The starting design is an 87-residue minibinder against the antitoxin SocA-like Panacea domain-containing protein from Sphingomonas.

Target sequence: MAYPPLAIANSILVEAHAQGKQLTIMQLLKLVYISHGWSLGLLHRPLVNESPEAWQHGPVFPSVYREFRSFGSRPITAMATSNFGLPYAAALDDAHRSVLKSVVSTYGDMHAFALSRITHESDTPWSHIYDDGRGSSKDIPDELIARHYLELAYKRPFVLSH

Starting binder sequence: SEEEMAKKSEFQDLEDYRIIAEEFVDYGKEKYAEYLAENGLTGAKDDEQLSKIVDYLVDSIIKDLAFNLFTKKAIKKIKKALKEALQ

Folding the sequences together gives this model.
């Protein structure tokens, strides 16, 4: 089962807190995307139920940016809540939870710009869609993301935590 | 068109730009520390050397990350802000 971007963003924030890590909005954007990518590549199923968009600084889930931009460049200290004041939540199974835990442990201390290099390089799903600005704000299809992370799994094995 | 702009979700306003610029300066501080360690330095000797290192680091970051977002004016402001942060 796949979940809305804000439910996954909150799940990443909870996991980061459990690991003693603080995230900025720019880190969070990248970790949501990277988690979705490894879910597609390793589990062959989506984590997020929407497509990310190709923005100038890499792939972005727009609702996540809009929700957390009020923190500026400072660490995020609160979860996203609905209009009814309830936190967005995802009932993640063990496989998806393992992906999130591994993503936070592997990438959660990296600066947002270092994470951007991973997602913003040439010959990536983002670069293919962004196309030097011609594809700005277009959806990045899960098929491209899955293919990229499957290839990456062969080149740079990503070990899921228990 | 106005309709296309209204539906565009990419970074557009001054606050979006400020967030990215602040992250850039913070990353620049990290790269400065790496530069000093790699070159056996404890800091810049004077203002001229600091300016040259900042110019190098900012230009290298833009090149390495293929960041074409920033205008020449914005890059100049980022270099100034990074230099001030390192003093």
């Amino acid at each position: 089962m796949a979940y809305p971007p804000l439910a996954i963003a909150n799940s990443i924030l909870v996991e980061a807190h459990a690991q003693g890590k603080q995230l900025t909005i720019m880190q969070l954007l990248k970790l949501v995307y990277i988690s979705h990518g490894w879910s597609l590549g390793l589990l062959h199923r989506p984590l997020v139920n929407e497509s990310p968009e190709a923005w100038q600084h890499g792939p972005v889930f727009p609702s996540v940016y809009r929700e957390f931009r009020s923190f500026g460049s400072r660490p995020i200290t609160a979860m996203a809540t609905s209009n009814f004041g309830l936190p967005y939540a995802a009932a993640l199974d063990d496989a998806h939870r393992s992906v999130l835990k591994s993503v936070v442990s592997t990438y959660g201390d990296m600066h947002a710009f270092a994470l951007s290099r991973i997602t913003h390089e040439s010959d990536t799903p983002w670069s293919h869609i962004y196309d030097d600005g011609r594809g700005s704000s277009k959806d990045i299809p899960d098929e491209l993301i899955a293919r990229h992370y499957l290839e990456l799994a062969y080149k740079r094995p990503f070990v899921l935590s228990h | 068109s106005e309709e296309e702009m209204a539906k565009k979700s990419e970074f557009q306003d001054l606050e979006d730009y400020r967030i990215i610029a602040e992250e850039f300066v913070d990353y620049g501080k990290e790269k400065y520390a790496e530069y000093l360690a790699e070159n056996g330095l404890t800091g810049a000797k004077d203002d001229e050397q600091l300016s040259k290192i900042v110019d190098y680091l900012v230009d290298s970051i833009i090149k390495d990350l293929a960041f074409n977002l920033f205008t020449k004016k914005a890059i100049k402001k980022i270099k100034k802000a990074l230099k001030e942060a390192l003093q």

All structures and binding effects here are computed predictions, not laboratory measurements.

The binder lays its second helix across the target, from Tyr65 and Arg69 at one end to His111 and Phe113 at the other. The loop before this helix rests on target Trp55, while the third helix and the loop after it reach target Phe113, Gln56 and His57. Each candidate adds binder mutations to the incumbent, the best design so far, and is compared with it.

The model suggests that p.Glu23Ile leaves affinity for the target lower than before. Glu23, in the second helix, hydrogen-bonds to target Thr24 and lies against Met26 and Phe113. The candidate cannot be placed reliably on the target, but an isoleucine side chain cannot form that bond, which may explain the loss.

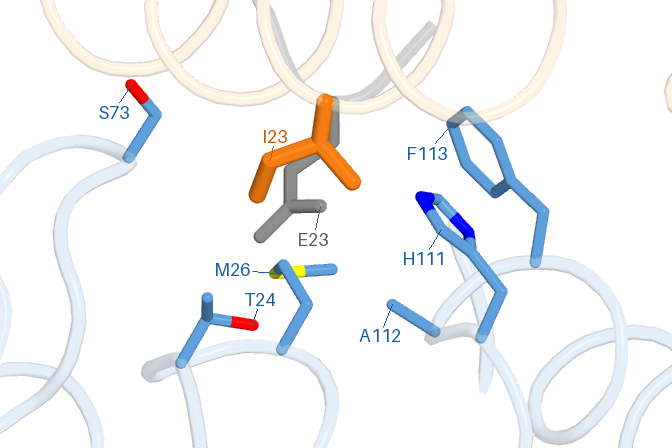
Close-up of p.Glu23Ile, with the old side chain gray, the new one orange and target residues, including Thr24, Met26 and Phe113, blue. In every panel, a dashed line is a polar contact in that particular model; the discussion ignores those that don't recur across predictions.

The likely effect of p.Phe11Tyr is that predicted binding gets weaker. Loop residue Phe11 nestles among target Met26, Trp55, His57 and Tyr65. The new pose is uncertain, though the added hydroxyl may lack room or a polar partner there.

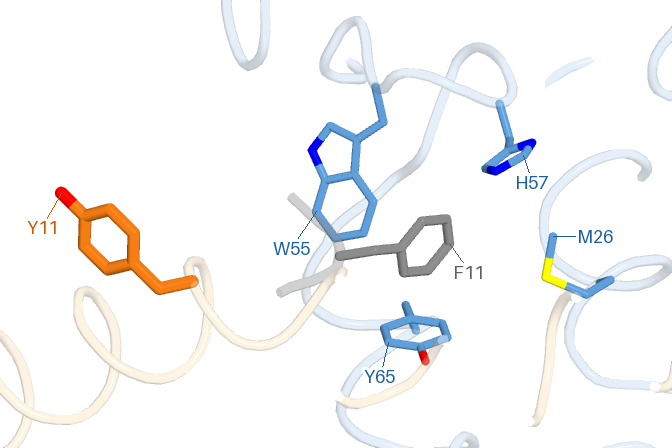
The p.Phe11Tyr candidate overlaid on the incumbent's pose, with target Met26, Trp55, His57 and Tyr65.

As for the p.Lys8Arg/p.Asp16Val candidate, it is predicted to bind worse. Lys8, in the first helix, has no steady target contact, whereas Asp16, in the second, hydrogen-bonds to target Tyr65 and forms a salt bridge with Arg69. Losing that carboxylate is a plausible cause, but no dependable pose emerges and neither mutation is tested alone.

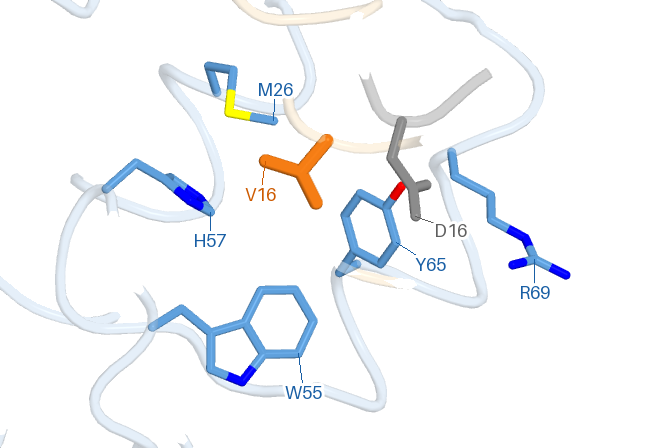
The p.Asp16Val site with target Trp55, His57, Tyr65 and Arg69.

In the model, p.Tyr27Ile leaves affinity far lower. Tyr27, in the second helix, rests against the rings of target His111 and Phe113. A shorter, branched side chain probably cannot cover both, although its placement is unresolved.

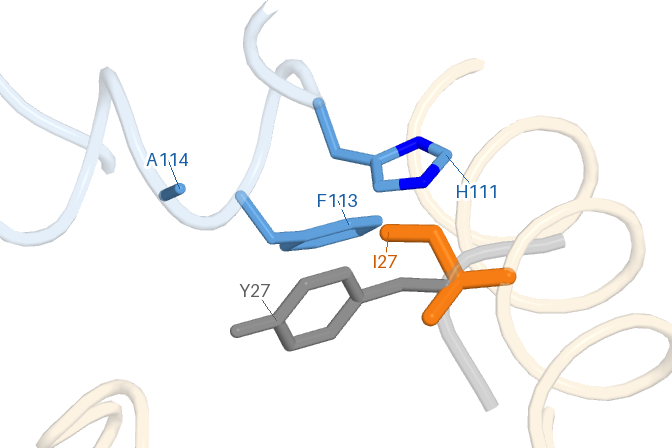
The p.Tyr27Ile site with target His111, Phe113 and Ala114.

The expected effect of p.Phe11Asp/p.Asp13Gly is weaker binding. One mutation puts a charge in Phe11's largely aromatic surroundings, and the other removes the same loop's salt bridge to target Arg69. Either could hurt, and there is no trustworthy pose to consult.

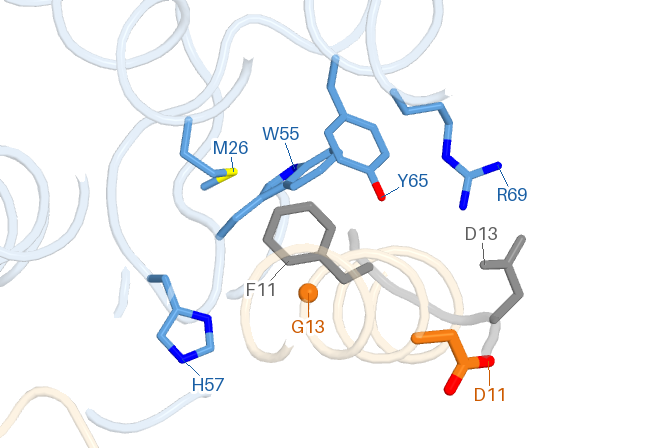
The p.Phe11Asp/p.Asp13Gly sites with target Met26, Trp55, Tyr65 and Arg69.

With p.Phe11Leu, the design is predicted to bind worse. Leucine remains hydrophobic but offers no ring to target Trp55, His57 and Tyr65, and the binding mode becomes uncertain. Together with the tyrosine result, this suggests that phenylalanine's size and flat shape matter here.

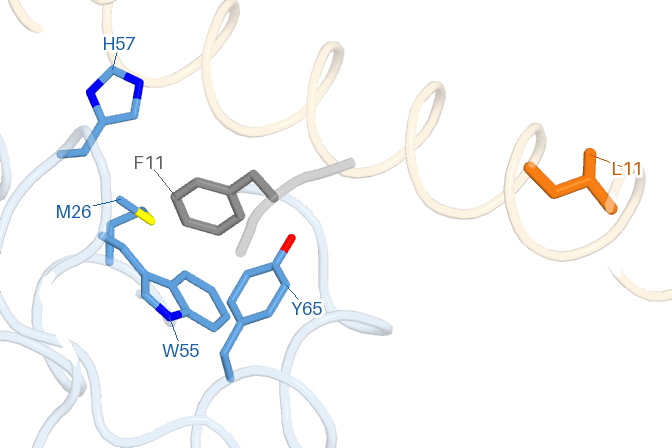
The p.Phe11Leu candidate overlaid on the incumbent's pose, with target Met26, Trp55, His57 and Tyr65.

The model suggests that p.Ala66His raises affinity, making this candidate the incumbent. Position 66, in the loop after the third helix, has no steady target contact as either residue, and binder Leu69 loses touch with target His57. The contacts do not explain the gain.

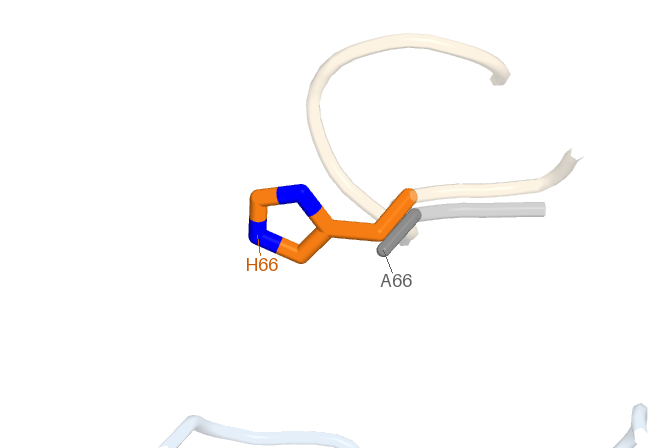
The p.Ala66His site, with no target residue near enough to draw.

The likely effect of p.Phe24Asp is that computed binding gets far weaker. Phe24, in the second helix, leans on target Phe113. The candidate has no reliable pose, but aspartate presumably gives up that packing and places a charge where burial is costly.

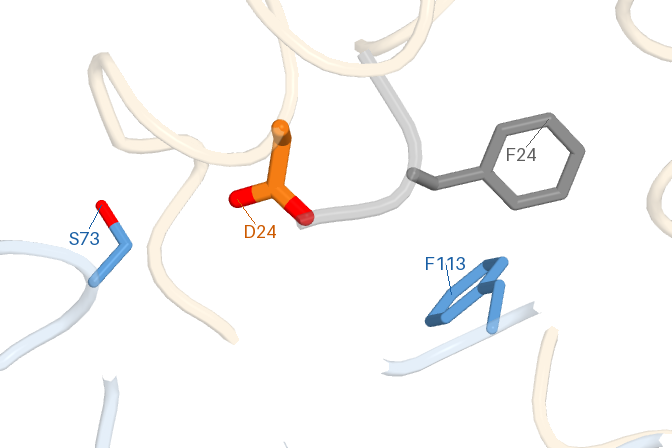
The p.Phe24Asp candidate overlaid on the incumbent's pose, with target Ser73 and Phe113.

As for p.Glu10Arg, it is predicted to bind far worse. Loop residue Glu10 lies against target Trp55 and Gln56, hydrogen-bonding to the Gln56 backbone and to Ser136. Arginine is longer, oppositely charged and a hydrogen-bond donor, so it may upset this network, though where it settles is unclear.

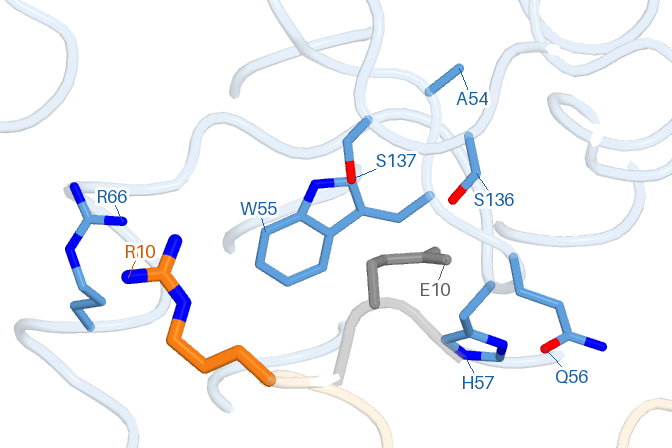
The p.Glu10Arg candidate overlaid on the incumbent's pose, with target Trp55, Gln56 and Ser136.

According to the model, p.Asp13Gln leaves affinity much lower. Asp13 pairs with the positive charge of target Arg69, which neutral glutamine cannot do. The pose is uncertain, but the result suggests that polarity alone is insufficient here.

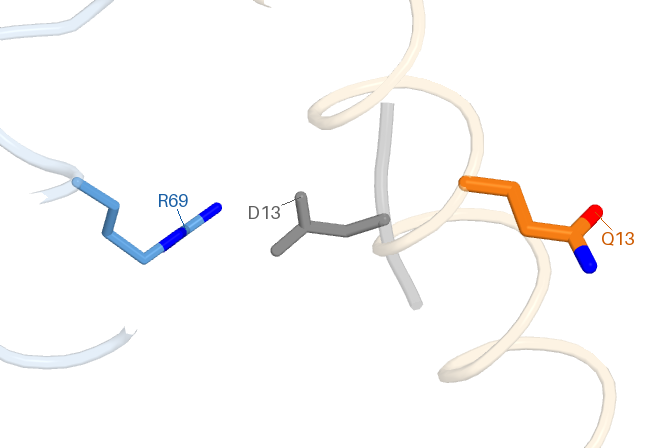
The p.Asp13Gln candidate overlaid on the incumbent's pose, with target Arg69.

The predicted effect of p.Leu65Tyr is weaker binding. In the binder's third helix, leucine touches target Phe113 and Arg117, whereas tyrosine touches Phe113 and His120. Some contacts form elsewhere, but binder Phe67 leaves target His57 and Phe113 for Trp126. The larger ring may be displacing a useful neighbor.

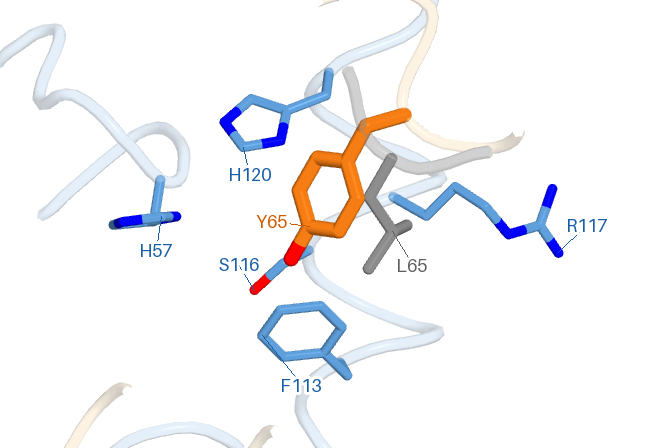
The p.Leu65Tyr site with target His57, Phe113, Arg117 and His120.

With p.Asp16Glu/p.Asp26Ser, the design is predicted to bind better, and both mutations are carried forward. One carbon longer than aspartate, Glu16 gives up the salt bridge to target Arg69 but reaches Trp55 and hydrogen-bonds to His57. Farther along the helix, Ser26 preserves a hydrogen bond to target His111. The preceding loop also adjusts: binder Gln12 gains target Trp55 and binder Asp13 gains target Tyr65, while binder Glu10 releases target Trp55 and Gln56. The extra reach may help, but the two mutations cannot be credited separately.

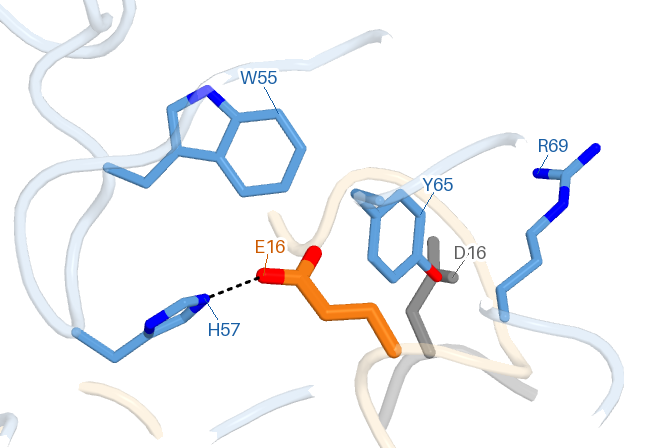
The p.Asp16Glu site with target Trp55, His57, Tyr65 and Arg69.

The model suggests that p.Ile20Phe/p.Glu30Ile leaves affinity higher, so both second-helix mutations join the incumbent. Phe20 keeps isoleucine's contacts with target His57 and Phe113 but not Met26, and Ile30 touches target His111 as glutamate did. Elsewhere, binder Glu10 gains a bond to target Ser136, and binder Leu69 stops packing against target Gln56. An aromatic neighbor, a less polar one, or both may suit the target's rings.

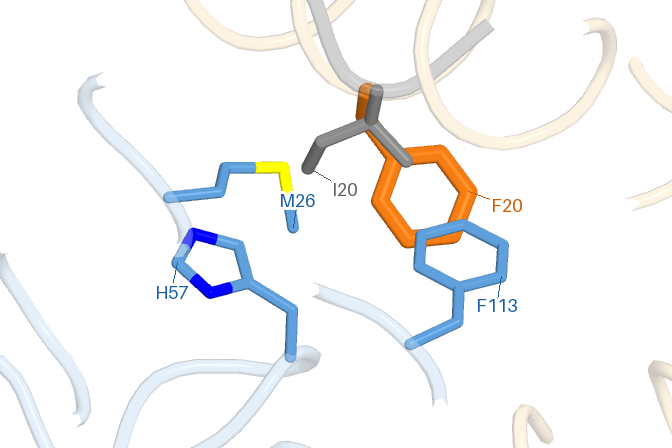
The p.Ile20Phe site with target Met26, His57 and Phe113.

The expected effect of p.Phe70Leu is far stronger binding, and the mutation is kept. Phe70 only grazes target Gln56, whereas Leu70 sits against it and adds a backbone hydrogen bond. In the same loop, Phe67 gains target Gln56 and Leu69 gains target Gly133. The smaller side chain may let the loop seat more closely, outweighing the contacts that binder Glu10 and Ile61 lose with target Ser136 and Phe113, respectively.

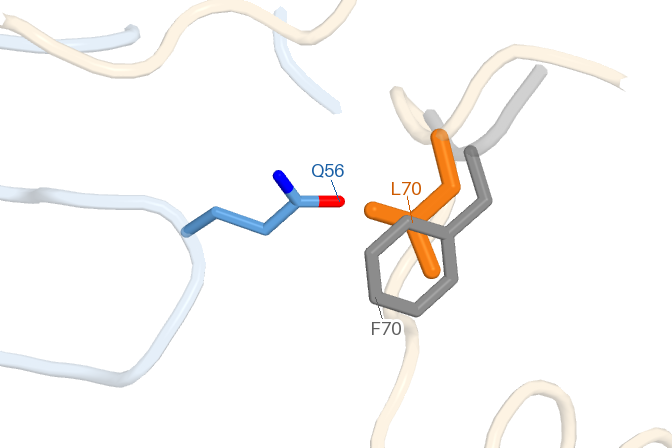
The p.Phe70Leu site with target Gln56.

As for p.Ser9Gly/p.Phe67Tyr, it is predicted to bind worse. Gly9 retains serine's backbone bond to target Gln56. Tyr67 gains a hydrogen bond to target Ser116 but leaves Gln56, and its loop neighbors lose contacts with target Asp132, Gly133 and Gln56. The hydroxyl may draw the loop out of place, or flexible glycine may loosen the first helix.

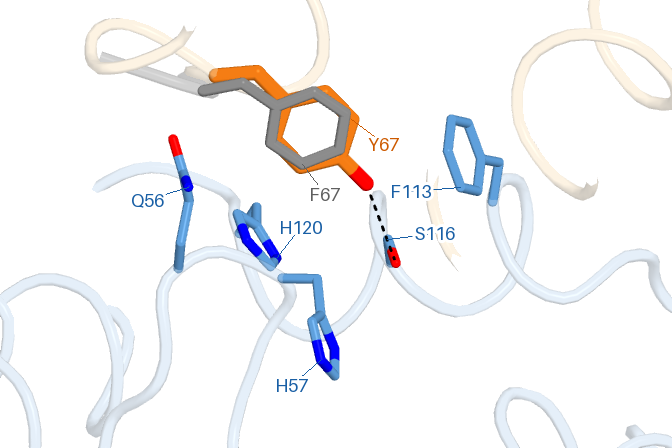
The p.Phe67Tyr site with target Gln56, His57, Phe113, Ser116 and His120.

In the model, p.Glu16Phe leaves affinity far lower. The ring touches target Met26 and His57 in place of Trp55 and Tyr65, and the hydrogen bond to His57 disappears. Binder Leu70 also loses its backbone bond to target Gln56. Gains elsewhere, including a salt bridge from binder Glu15 to target Arg69, apparently cannot compensate.

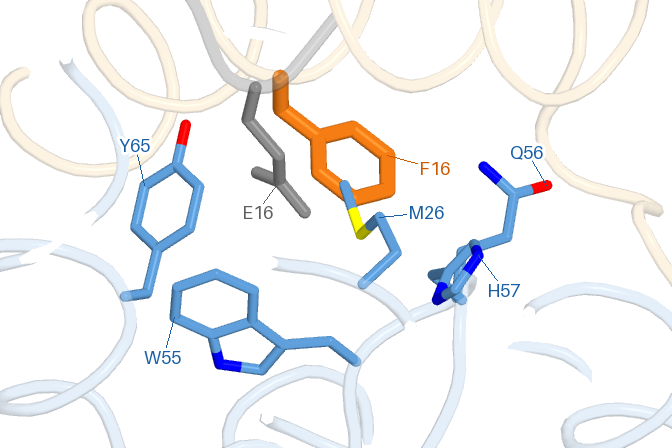
The p.Glu16Phe site with target Met26, Trp55, His57 and Tyr65.

The predicted effect of p.Asp13Ile/p.Tyr27Val is far weaker binding. It removes the carboxylate that engages target Tyr65 and Arg69, along with the ring covering target His111 and Phe113. No reliable pose results, but the single mutations at these positions suggest that both losses contribute.

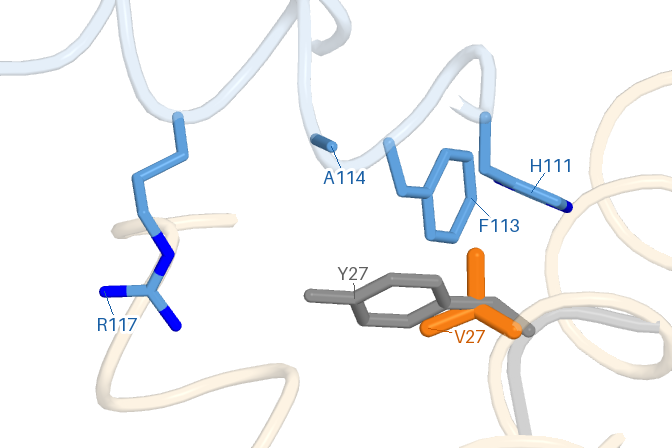
The p.Tyr27Val site overlaid on the incumbent's pose, with target His111, Phe113, Ala114 and Arg117.

The best design overall carries p.Asp16Glu/p.Ile20Phe/p.Asp26Ser/p.Glu30Ile/p.Ala66His/p.Phe70Leu. It is predicted to bind far better than the start, with a confidently modelled interface.

Final binder sequence: SEEEMAKKSEFQDLEEYRIFAEEFVSYGKIKYAEYLAENGLTGAKDDEQLSKIVDYLVDSIIKDLHFNLLTKKAIKKIKKALKEALQ

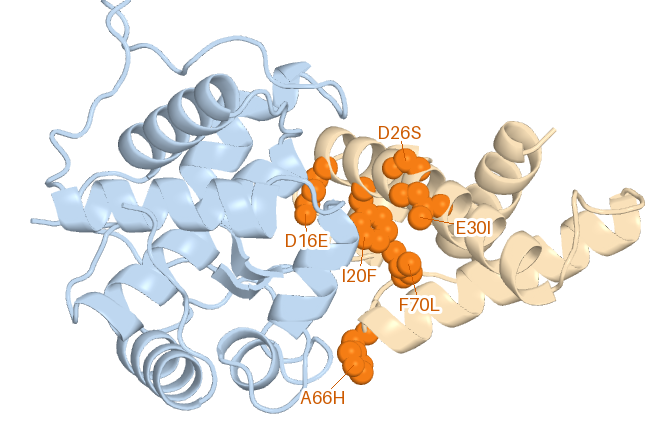
The whole final complex, with the target pale blue, the binder pale orange and side chains that differ from the start as orange spheres.

Against this target, the predictions favor a hydrophobic cluster of binder Phe20, Phe24, Tyr27, Leu65 and Phe67 around target Phe113. They also favor well-placed binder acids: Asp13 for target Tyr65 and Arg69, Glu16 for target His57, and Glu23 for target Thr24 and His111. Leucine is preferred to phenylalanine at binder position 70, where the loop backbone meets target Gln56. Binder Glu10 and Phe11 outperform the replacements tried, although neither keeps a steady target contact in the final model.

The predictions disfavor stripping those acids of their negative charge, introducing an acid at binder position 24, or trading Tyr27 for a small branched side chain. Tyrosine at binder positions 11, 65 and 67 also appears only in candidates that fare worse, so any added bulk or hydrogen bond should be weighed against the neighboring contacts it may disturb.